Target: bacterial Cold shock protein 1, with the sequence MALQENVLGHVKWFDKKKGYGYITAENGQDYFFHYTNLLKDGFKTTYPGQKVLFDITNVHKGVQAINILERGDR

Starting antibody Fv, numbered sequentially along each chain: VH: EVQLVESGGGLVQPGRSLRLSCTASGFTFDDYFMSWVRQAPGKGLEWVAEIWLESQIGHTEYAESVKGRFTISRDDSKSIVYLQMNSLRTEDTALYYCTREDESSVPGDEPQYNYFDVWGKGTTVTVSS VL: DIQMTQSPSSVSASVGDRVTITCRASQSIYSYLNWYQQKPGKAPKLLIYAASTLQSGVPSRFSGSGSGTDFTLTISSLQPEDFASYFCQQAYGQGYTFGGGTKVEME

The predicted pose of the binder on its target:
């Protein structure tokens, strides 16, 4: 179960080689994400500034972003 | 010692094709993303395309102005990156640079930064009737 | 698309002058801003990444500052080899966008 669903934010940064990064939510909080949580077809990558809709979940390592949907260029 | 050498430029008519090559030396080519950046005469710089590592299935990205017409590829056994340019237009006229793209190395949750740290001398493409 | 507006388009200066070049992004790019130098007939050379971090081998007279939308490249005491064009480049959004360039030329 997600701690919070349908959170708006943007990719803060993404490490292309290691496949992880952080998303900044509209409230200013940063959340770790792994590329496998990107909801997209084909090669799973993203870029800093990409607007996203995502869920927040609690794992033993802390809070992470999951179910990340990239939203157009808005 | 680190060197990128472009070739394959020339004068072509609109609608025709060209293939650019970039030969890399002096570094471990397999470990780097590669890009093409162009500069129209008297104009600024425009990123064209990038290709990721072969270990990442050679993922590619393109500027909107060339998407569907240009194809970037790499042959790590020869340390060469290519740019296949189809359906050329007069606005594709430029000096084409091959570039090495790197990321900053940082620990933990710190931001990652991308930049073009090595450039070739470029090869000129002129598209004119 | 993130547009990069660079000013001035050119500046005339003398050796020893302090030169300041500005770059403005159409939206916040945080610190995802690089600076390149291009001498006539030569390829660009990376000077600064992450807005303020000097690339290895770049003289300390070059400095970068800013975050968000407004960025500055400063040459504290212009040297003869610094007469060149300078370009900013965002690496925040999808794709890469360069500023229009600033030509620093001898007065």
């Amino acid at each position: 179960m997600a701690l919070q669903e349908n959170v708006l934010g943007h990719v803060k940064w993404f490490d292309k080689k290691k496949g992880y990064g952080y998303i900044t939510a509209e409230n200013g909080q940063d959340y770790f994400f792994h590329y496998t949580n990107l909801l997209k077809d084909g090669f799973k990558t993203t870029y800093p500034g990409q607007k996203v809709l995502f869920d927040i979940t609690n794992v033993h390592k802390g809070v992470q972003a999951i179910n990340i949907l990239e939203r157009g260029d808005r | 010692e680190v060197q990128l050498v472009e070739s394959g430029g020339g004068l072509v008519q609109p609608g025709r094709s060209l293939r650019l090559s970039c030969t890399a030396s002096g570094f471990t080519f397999d470990d780097y993303f590669m890009s093409w950046v162009r500069q129209a005469p008297g104009k600024g710089l425009e990123w064209v395309a990038e290709i990721w590592l072969e270990s990442q299935i050679g993922h590619t990205e393109y500027a909107e102005s060339v998407k569907g017409r240009f194809t970037i590829s790499r042959d790590d056994s020869k340390s060469i990156v290519y740019l296949q340019m189809n359906s050329l237009r007069t606005e594709d006229t430029a000096l084409y640079y091959c570039t090495r793209e790197d990321e900053s190395s940082v620990p933990g949750d710190e931001p990652q930064y991308n930049y073009f740290d090595v450039w070739g001398k470029g090869t000129t493409v002129t598209v004119s009737s | 698309d993130i547009q990069m507006t660079q000013s001035p388009s050119s500046v005339s200066a003398s050796v020893g002058d302090r030169v300041t070049i500005t770059c403005r992004a159409s939206q916040s790019i945080y610190s995802y801003l690089n600076w390149y130098q291009q001498k006539p007939g030569k390829a660009p050379k990376l000077l600064i990444y992450a807005a303020s971090t000097l690339q290895s081998g770049v003289p300390s007279r070059f400095s970068g500052s800013g975050s968000g939308t407004d960025f500055t490249l400063t040459i504290s005491s212009l040297q003869p080899e610094d007469f060149a064009s300078y370009f900013c480049q965002q690496a925040y959004g999808q794709g890469y966008t360069f500023g229009g360039g600033t030509k620093v030329e001898m007065e």

Every structure and every effect on binding described here is predicted by computation, not measured.

## Round 1: VL Gln94

What does Q94E, which adds a negative charge to CDR-L3, do to the starting design?

Result: It is expected to make little difference, so the starting design remains the reference, the best design so far. Neither version can be placed reliably on the target, leaving no contacts to interpret.

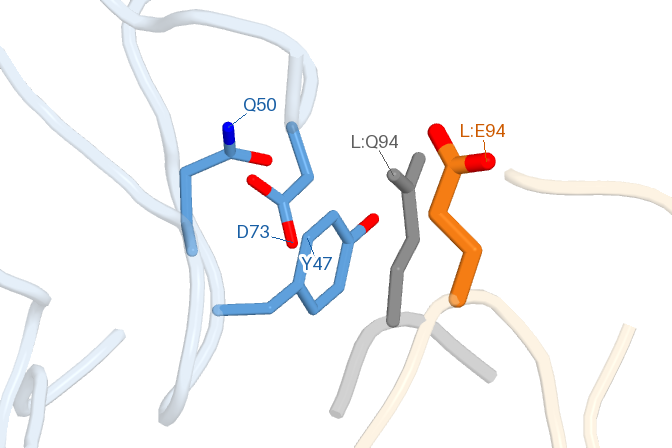
VL Q94E with target Tyr47, Gln50 and Asp73; close-ups show the old side chain in gray, the new one in orange and target residues in blue. The close-ups each come from a single predicted structure, whose polar contacts are dashed; the discussion ignores those that don't recur across predictions.

## Round 2: VH Trp52

How does a smaller aromatic ring fare in CDR-H2, with W52F?

Result: This replacement is expected to help, and it enters the reference. The model now settles on a binding mode, with VH Phe52 against target Lys16, Phe43 and Thr45. Phenylalanine may fit where the bulkier indole cannot, though the earlier complex is too uncertain for a direct comparison.

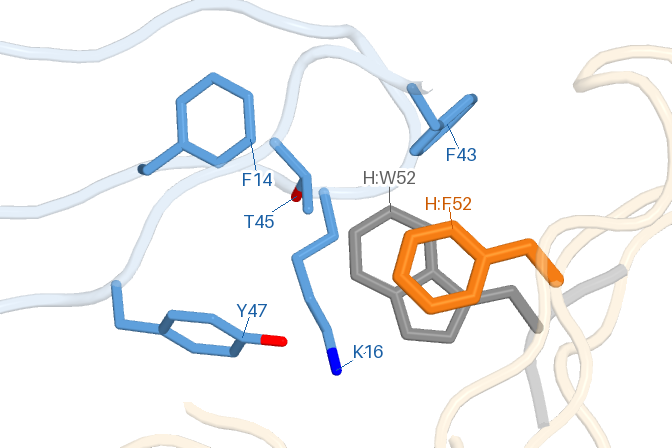
VH W52F with target Phe14, Lys16, Phe43, Thr45 and Tyr47.

## Round 3: VH Tyr32

What happens when Y32Q trades a ring for an amide in CDR-H1?

Result: Predicted binding is about the same, and the reference stands. Either side chain only grazes target Lys17, suggesting a peripheral position. Elsewhere, VL Tyr92 loses its hydrogen bond to the target Gly49 backbone at no evident cost.

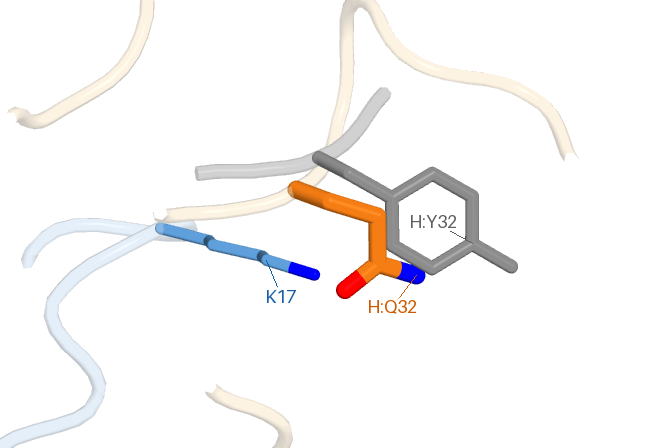
VH Y32Q with target Lys17.

## Round 4: VH Phe33

What about F33V, which puts a small branched side chain next door in CDR-H1?

Result: It is expected to hurt badly and is dropped. VH Phe33 rests against target Lys16 and Lys17, whereas the valine version has no dependable placement. The ring probably gives the lysines' hydrocarbon stems a broad surface that valine cannot supply.

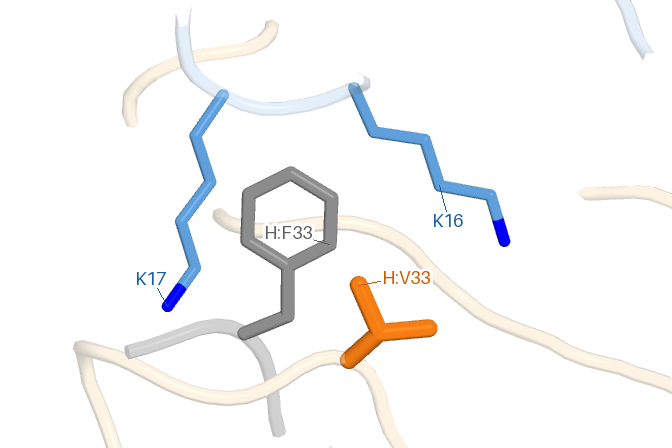
VH F33V with target Lys16 and Lys17.

## Round 5: VH Gln112

How does an aromatic replacement in CDR-H3, Q112F, compare with the reference?

Result: No real change in binding is expected, so glutamine stays. VH Gln112 lies against target Trp13 and Asp15, while phenylalanine keeps only the Asp15 contact. VL Tyr32 also loses a hydrogen bond to the target Lys12 backbone. The contacts do not explain why these losses are tolerated.

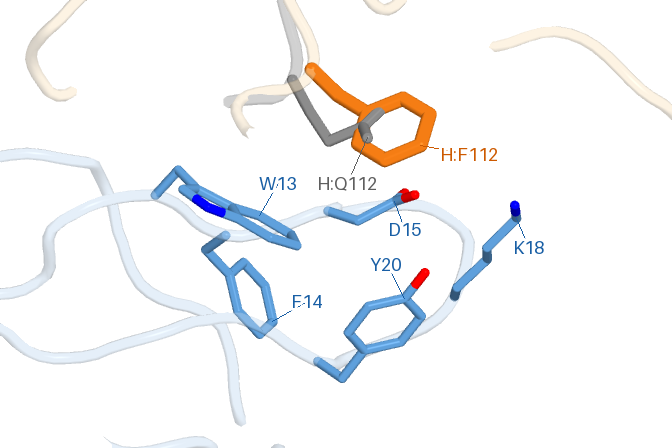
VH Q112F with target Trp13, Phe14, Asp15, Lys18 and Tyr20.

## Round 6: VH His59

What follows from making this CDR-H2 residue aliphatic, with H59L?

Result: Leucine is expected to hurt a great deal, and the reference keeps histidine. VH His59 sits against target Phe43, and after the replacement the binding mode becomes uncertain. Histidine's flat shape or its polarity may matter more here than hydrophobicity.

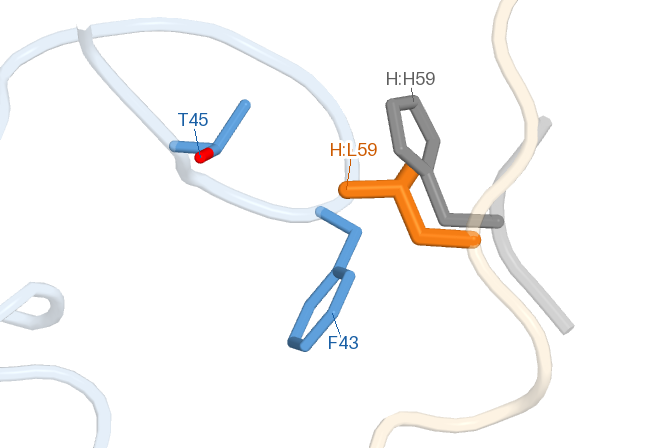
VH H59L with target Phe43 and Thr45.

## Round 7: VH Glu50 and Gln56

What do two aspartates in CDR-H2, E50D and Q56D, do together?

Result: The pair is expected to hurt severely, and neither is kept. In the reference, VH Glu50 forms a salt bridge with target Lys16, while VH Gln56 hydrogen-bonds to the backbone of target Lys16 and Lys17 and leans on target Phe43. With both replaced, no reliable complex emerges. Aspartate may be too short for these contacts, and it lacks glutamine's amide donor, but the loss cannot be assigned to either replacement alone.

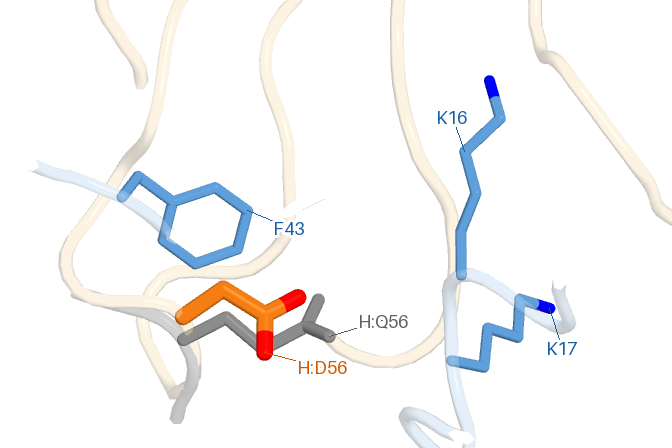
VH Q56D with target Lys16, Lys17 and Phe43.

## Round 8: VH Gly108 and VL Tyr30

What comes of combining VH G108F in CDR-H3 with VL Y30D in CDR-L1?

Result: Together they are expected to help greatly, and both join the reference. VH Gly108 only brushes target Trp13, but phenylalanine reaches target Tyr20 and Phe32. VL Tyr30 skims target His10, and aspartate there has no lasting target contact. Covering two aromatic residues on the target's strands is a plausible source of the gain, although neither replacement is tested separately.

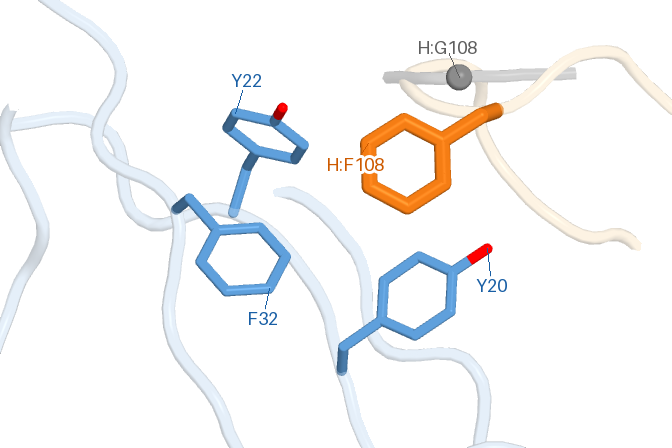
VH G108F with target Tyr20, Tyr22 and Phe32.

## Round 9: VH Glu103

What is the effect of shortening an acidic CDR-H3 side chain with E103D?

Result: It is expected to be roughly neutral and is not adopted. VH Glu103 lies near target Asp15, another negative charge, whereas aspartate forms a salt bridge with target Lys17. VH Gln112 also gains a hydrogen bond to the target Lys16 backbone. These contacts look favorable, but the cost of stripping water from polar groups may offset them.

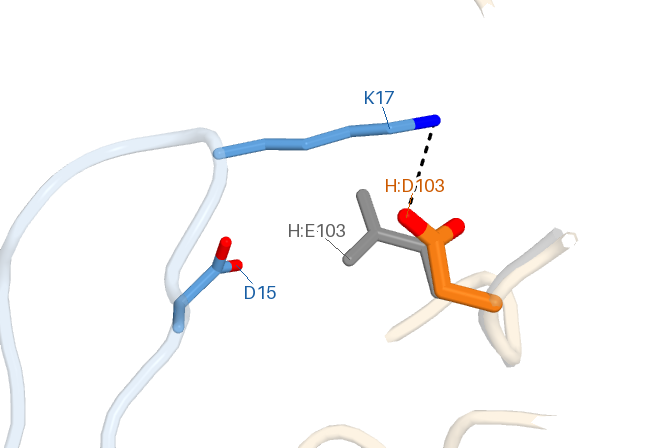
VH E103D with target Asp15 and Lys17.

## Round 10: VH Phe33

How does F33V in CDR-H1 fare now that the reference carries VH Phe108 and VL Asp30?

Result: Again it is expected to hurt badly, so phenylalanine stays. This time the complex can be interpreted: valine hardly reaches target Lys16 and Lys17, which both lie against the original ring. VH Glu103 exchanges its closeness to target Asp15 for a salt bridge with target Lys17, and the VH Glu110 backbone gains a hydrogen bond to target Trp13. These additions apparently cannot replace the lost packing.

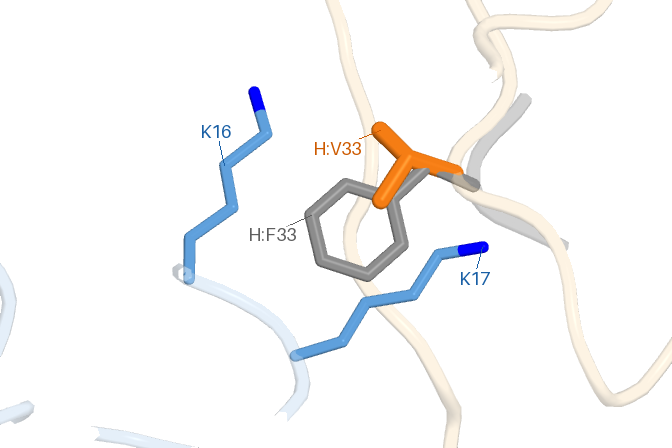
VH F33V with target Lys16 and Lys17.

## Round 11: VH Phe33

And if F33D places a negative charge at the same CDR-H1 position?

Result: Aspartate is also expected to hurt greatly and is discarded. Where the ring meets target Lys16 and Lys17 in a defined complex, the acid leaves the antibody's placement unresolved. Together with valine, this suggests that the position needs a large nonpolar surface, even beside two positive charges.

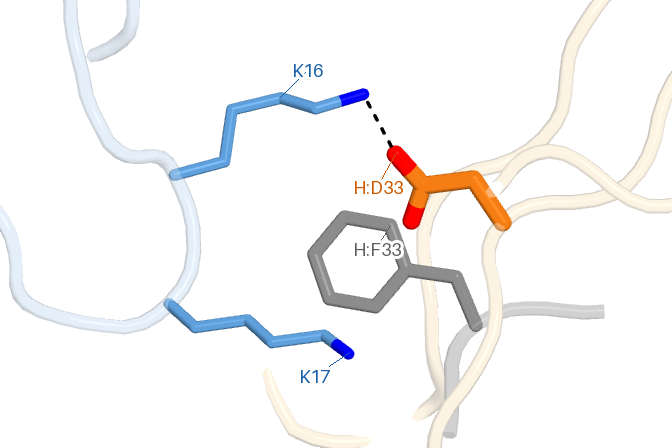
VH F33D with target Lys16 and Lys17.

## Round 12: VH His59

What does the short, branched side chain of H59V do in CDR-H2?

Result: The replacement is expected to hurt severely, leaving the reference unchanged. Valine still meets target Phe43, as histidine does, but nearby VH Ile57 loses its own contact with that ring. Since leucine also fares poorly, histidine may organize this patch in a way that these aliphatic residues do not.

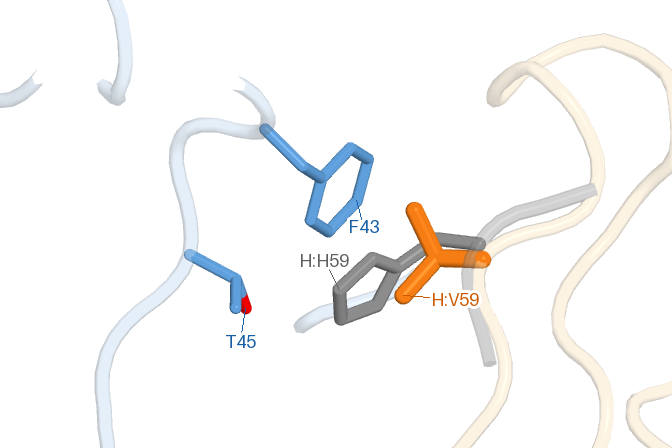
VH H59V with target Phe43 and Thr45.

## Round 13: VL Tyr96

What happens when Y96F removes a hydroxyl from CDR-L3?

Result: Predicted binding holds about level, and tyrosine is retained. Its hydrogen bond to target Lys16 gives way to a glancing contact, while VH Glu103 comes to rest against target Lys17. The bond seems dispensable, perhaps because target Lys16 has other partners, such as VH Glu50.

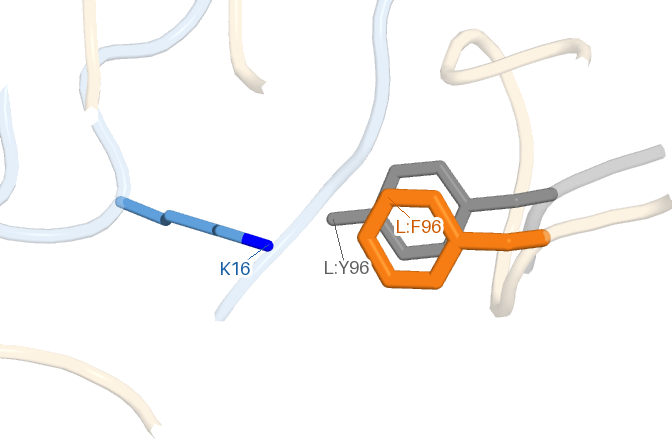
VL Y96F with target Lys16.

## Round 14: VL Gly93

How does CDR-L3 respond to G93R, which adds a long, positive side chain?

Result: Arginine is expected to hurt and is left out. Glycine makes only faint contact with target Tyr47. Arginine extends this to target Pro48, Gly49 and Gln50 without engaging any of them firmly. It may crowd the interface or disturb a loop shape that glycine permits, but the contacts do not settle the cause.

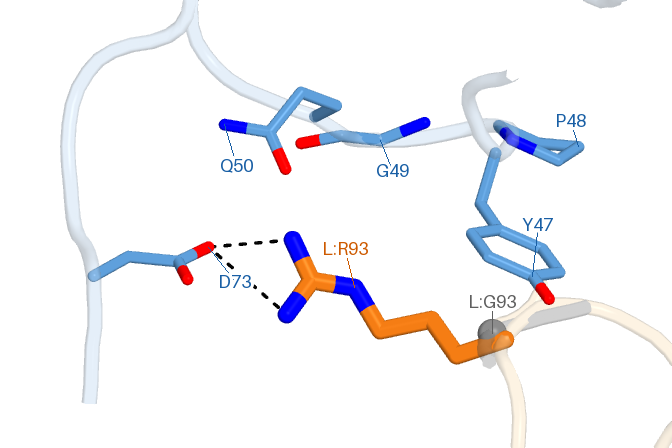
VL G93R with target Tyr47, Pro48, Gly49, Gln50 and Asp73.

## Round 15: VH Gln112

What does a proline do in CDR-H3, with Q112P?

Result: It is expected to help and becomes part of the reference. Proline lies against target Trp13 and Asp15 just as glutamine does, so new partners do not account for the gain. It may stiffen the loop in a suitable shape while preserving the Trp13 contact, which the neutral phenylalanine replacement gives up.

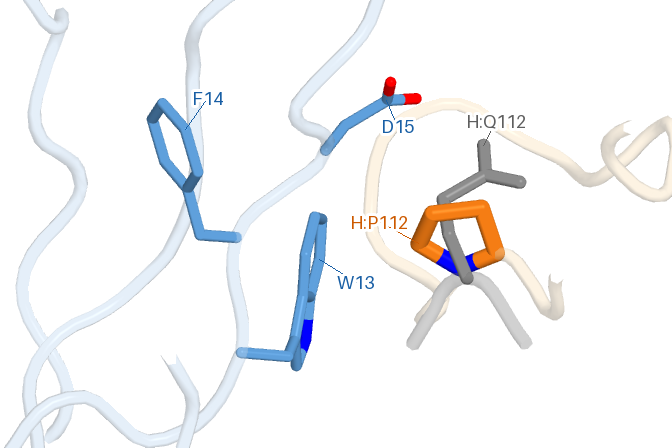
VH Q112P with target Trp13, Phe14 and Asp15.

## Round 16: VL Tyr32 and Tyr92

What is the joint effect of Y32F in CDR-L1 and Y92T in CDR-L3?

Result: The pair is expected to leave binding much as it is, and both tyrosines stay. Each position rests on target Pro48 before and after, suggesting that this contact tolerates some variety in side chain.

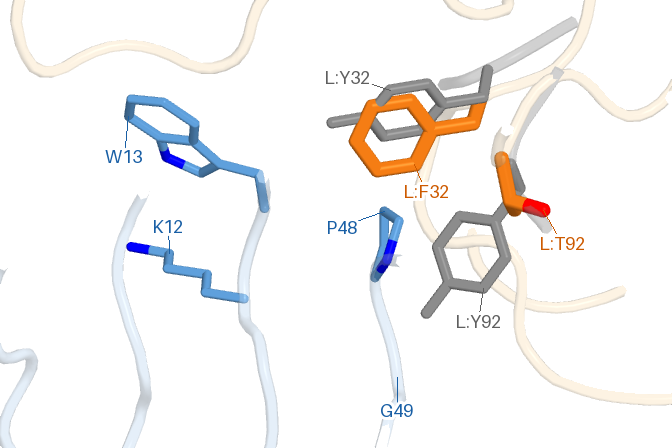
VL Y92T and Y32F with target Lys12, Trp13, Pro48 and Gly49.

## The resulting design

Which design comes out best overall?

It carries VH W52F, G108F and Q112P together with VL Y30D. It is predicted to bind far better than the starting design, and its interface is modelled with confidence.

Its sequence is: VH: EVQLVESGGGLVQPGRSLRLSCTASGFTFDDYFMSWVRQAPGKGLEWVAEIFLESQIGHTEYAESVKGRFTISRDDSKSIVYLQMNSLRTEDTALYYCTREDESSVPFDEPPYNYFDVWGKGTTVTVSS VL: DIQMTQSPSSVSASVGDRVTITCRASQSIDSYLNWYQQKPGKAPKLLIYAASTLQSGVPSRFSGSGSGTDFTLTISSLQPEDFASYFCQQAYGQGYTFGGGTKVEME

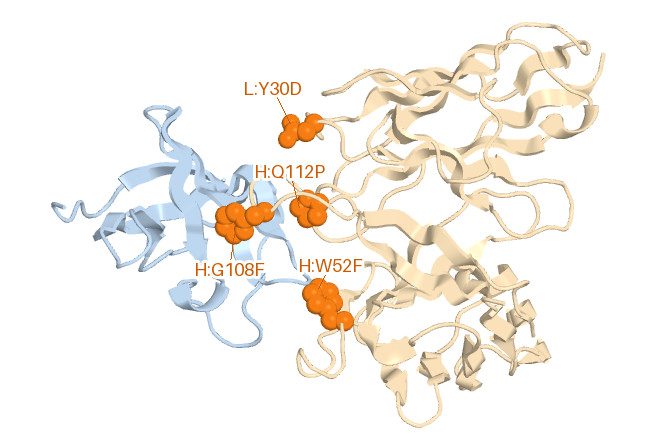
The whole final complex, with the target in pale blue, the binder in pale orange and the side chains that differ from the start as orange spheres.

## Lessons for this target

What does the target want from a binder?

The predictions favor surrounding target Lys16 and Lys17 with both nonpolar surface and polar partners. VH Phe33 lies against both lysines, VH Phe52 against Lys16 and VH Leu53 against Lys17. VH Glu50 and Glu101 form salt bridges with Lys16, and VH Gln56 hydrogen-bonds to the backbone of both. Nearby, target Phe43 is met by VH Phe52, Gln56, Ile57 and His59, with phenylalanine preferred to tryptophan at 52.

In CDR-H3, they favor proline at VH 112, against target Trp13 and Asp15. An aromatic ring at VH 108 covering target Tyr20 and Phe32 also looks useful, though its benefit is seen only alongside VL Y30D.

The predictions argue against valine or aspartate at VH 33, leucine or valine at VH 59, paired aspartates at VH 50 and 56, and arginine at VL 93. VH 32 and 103 and VL 32, 92 and 96 tolerate the replacements tried without improving. Overall, the predictions favor preserving well-fitted rings around the target's lysines and aromatic residues over adding a salt bridge or hydrogen bond.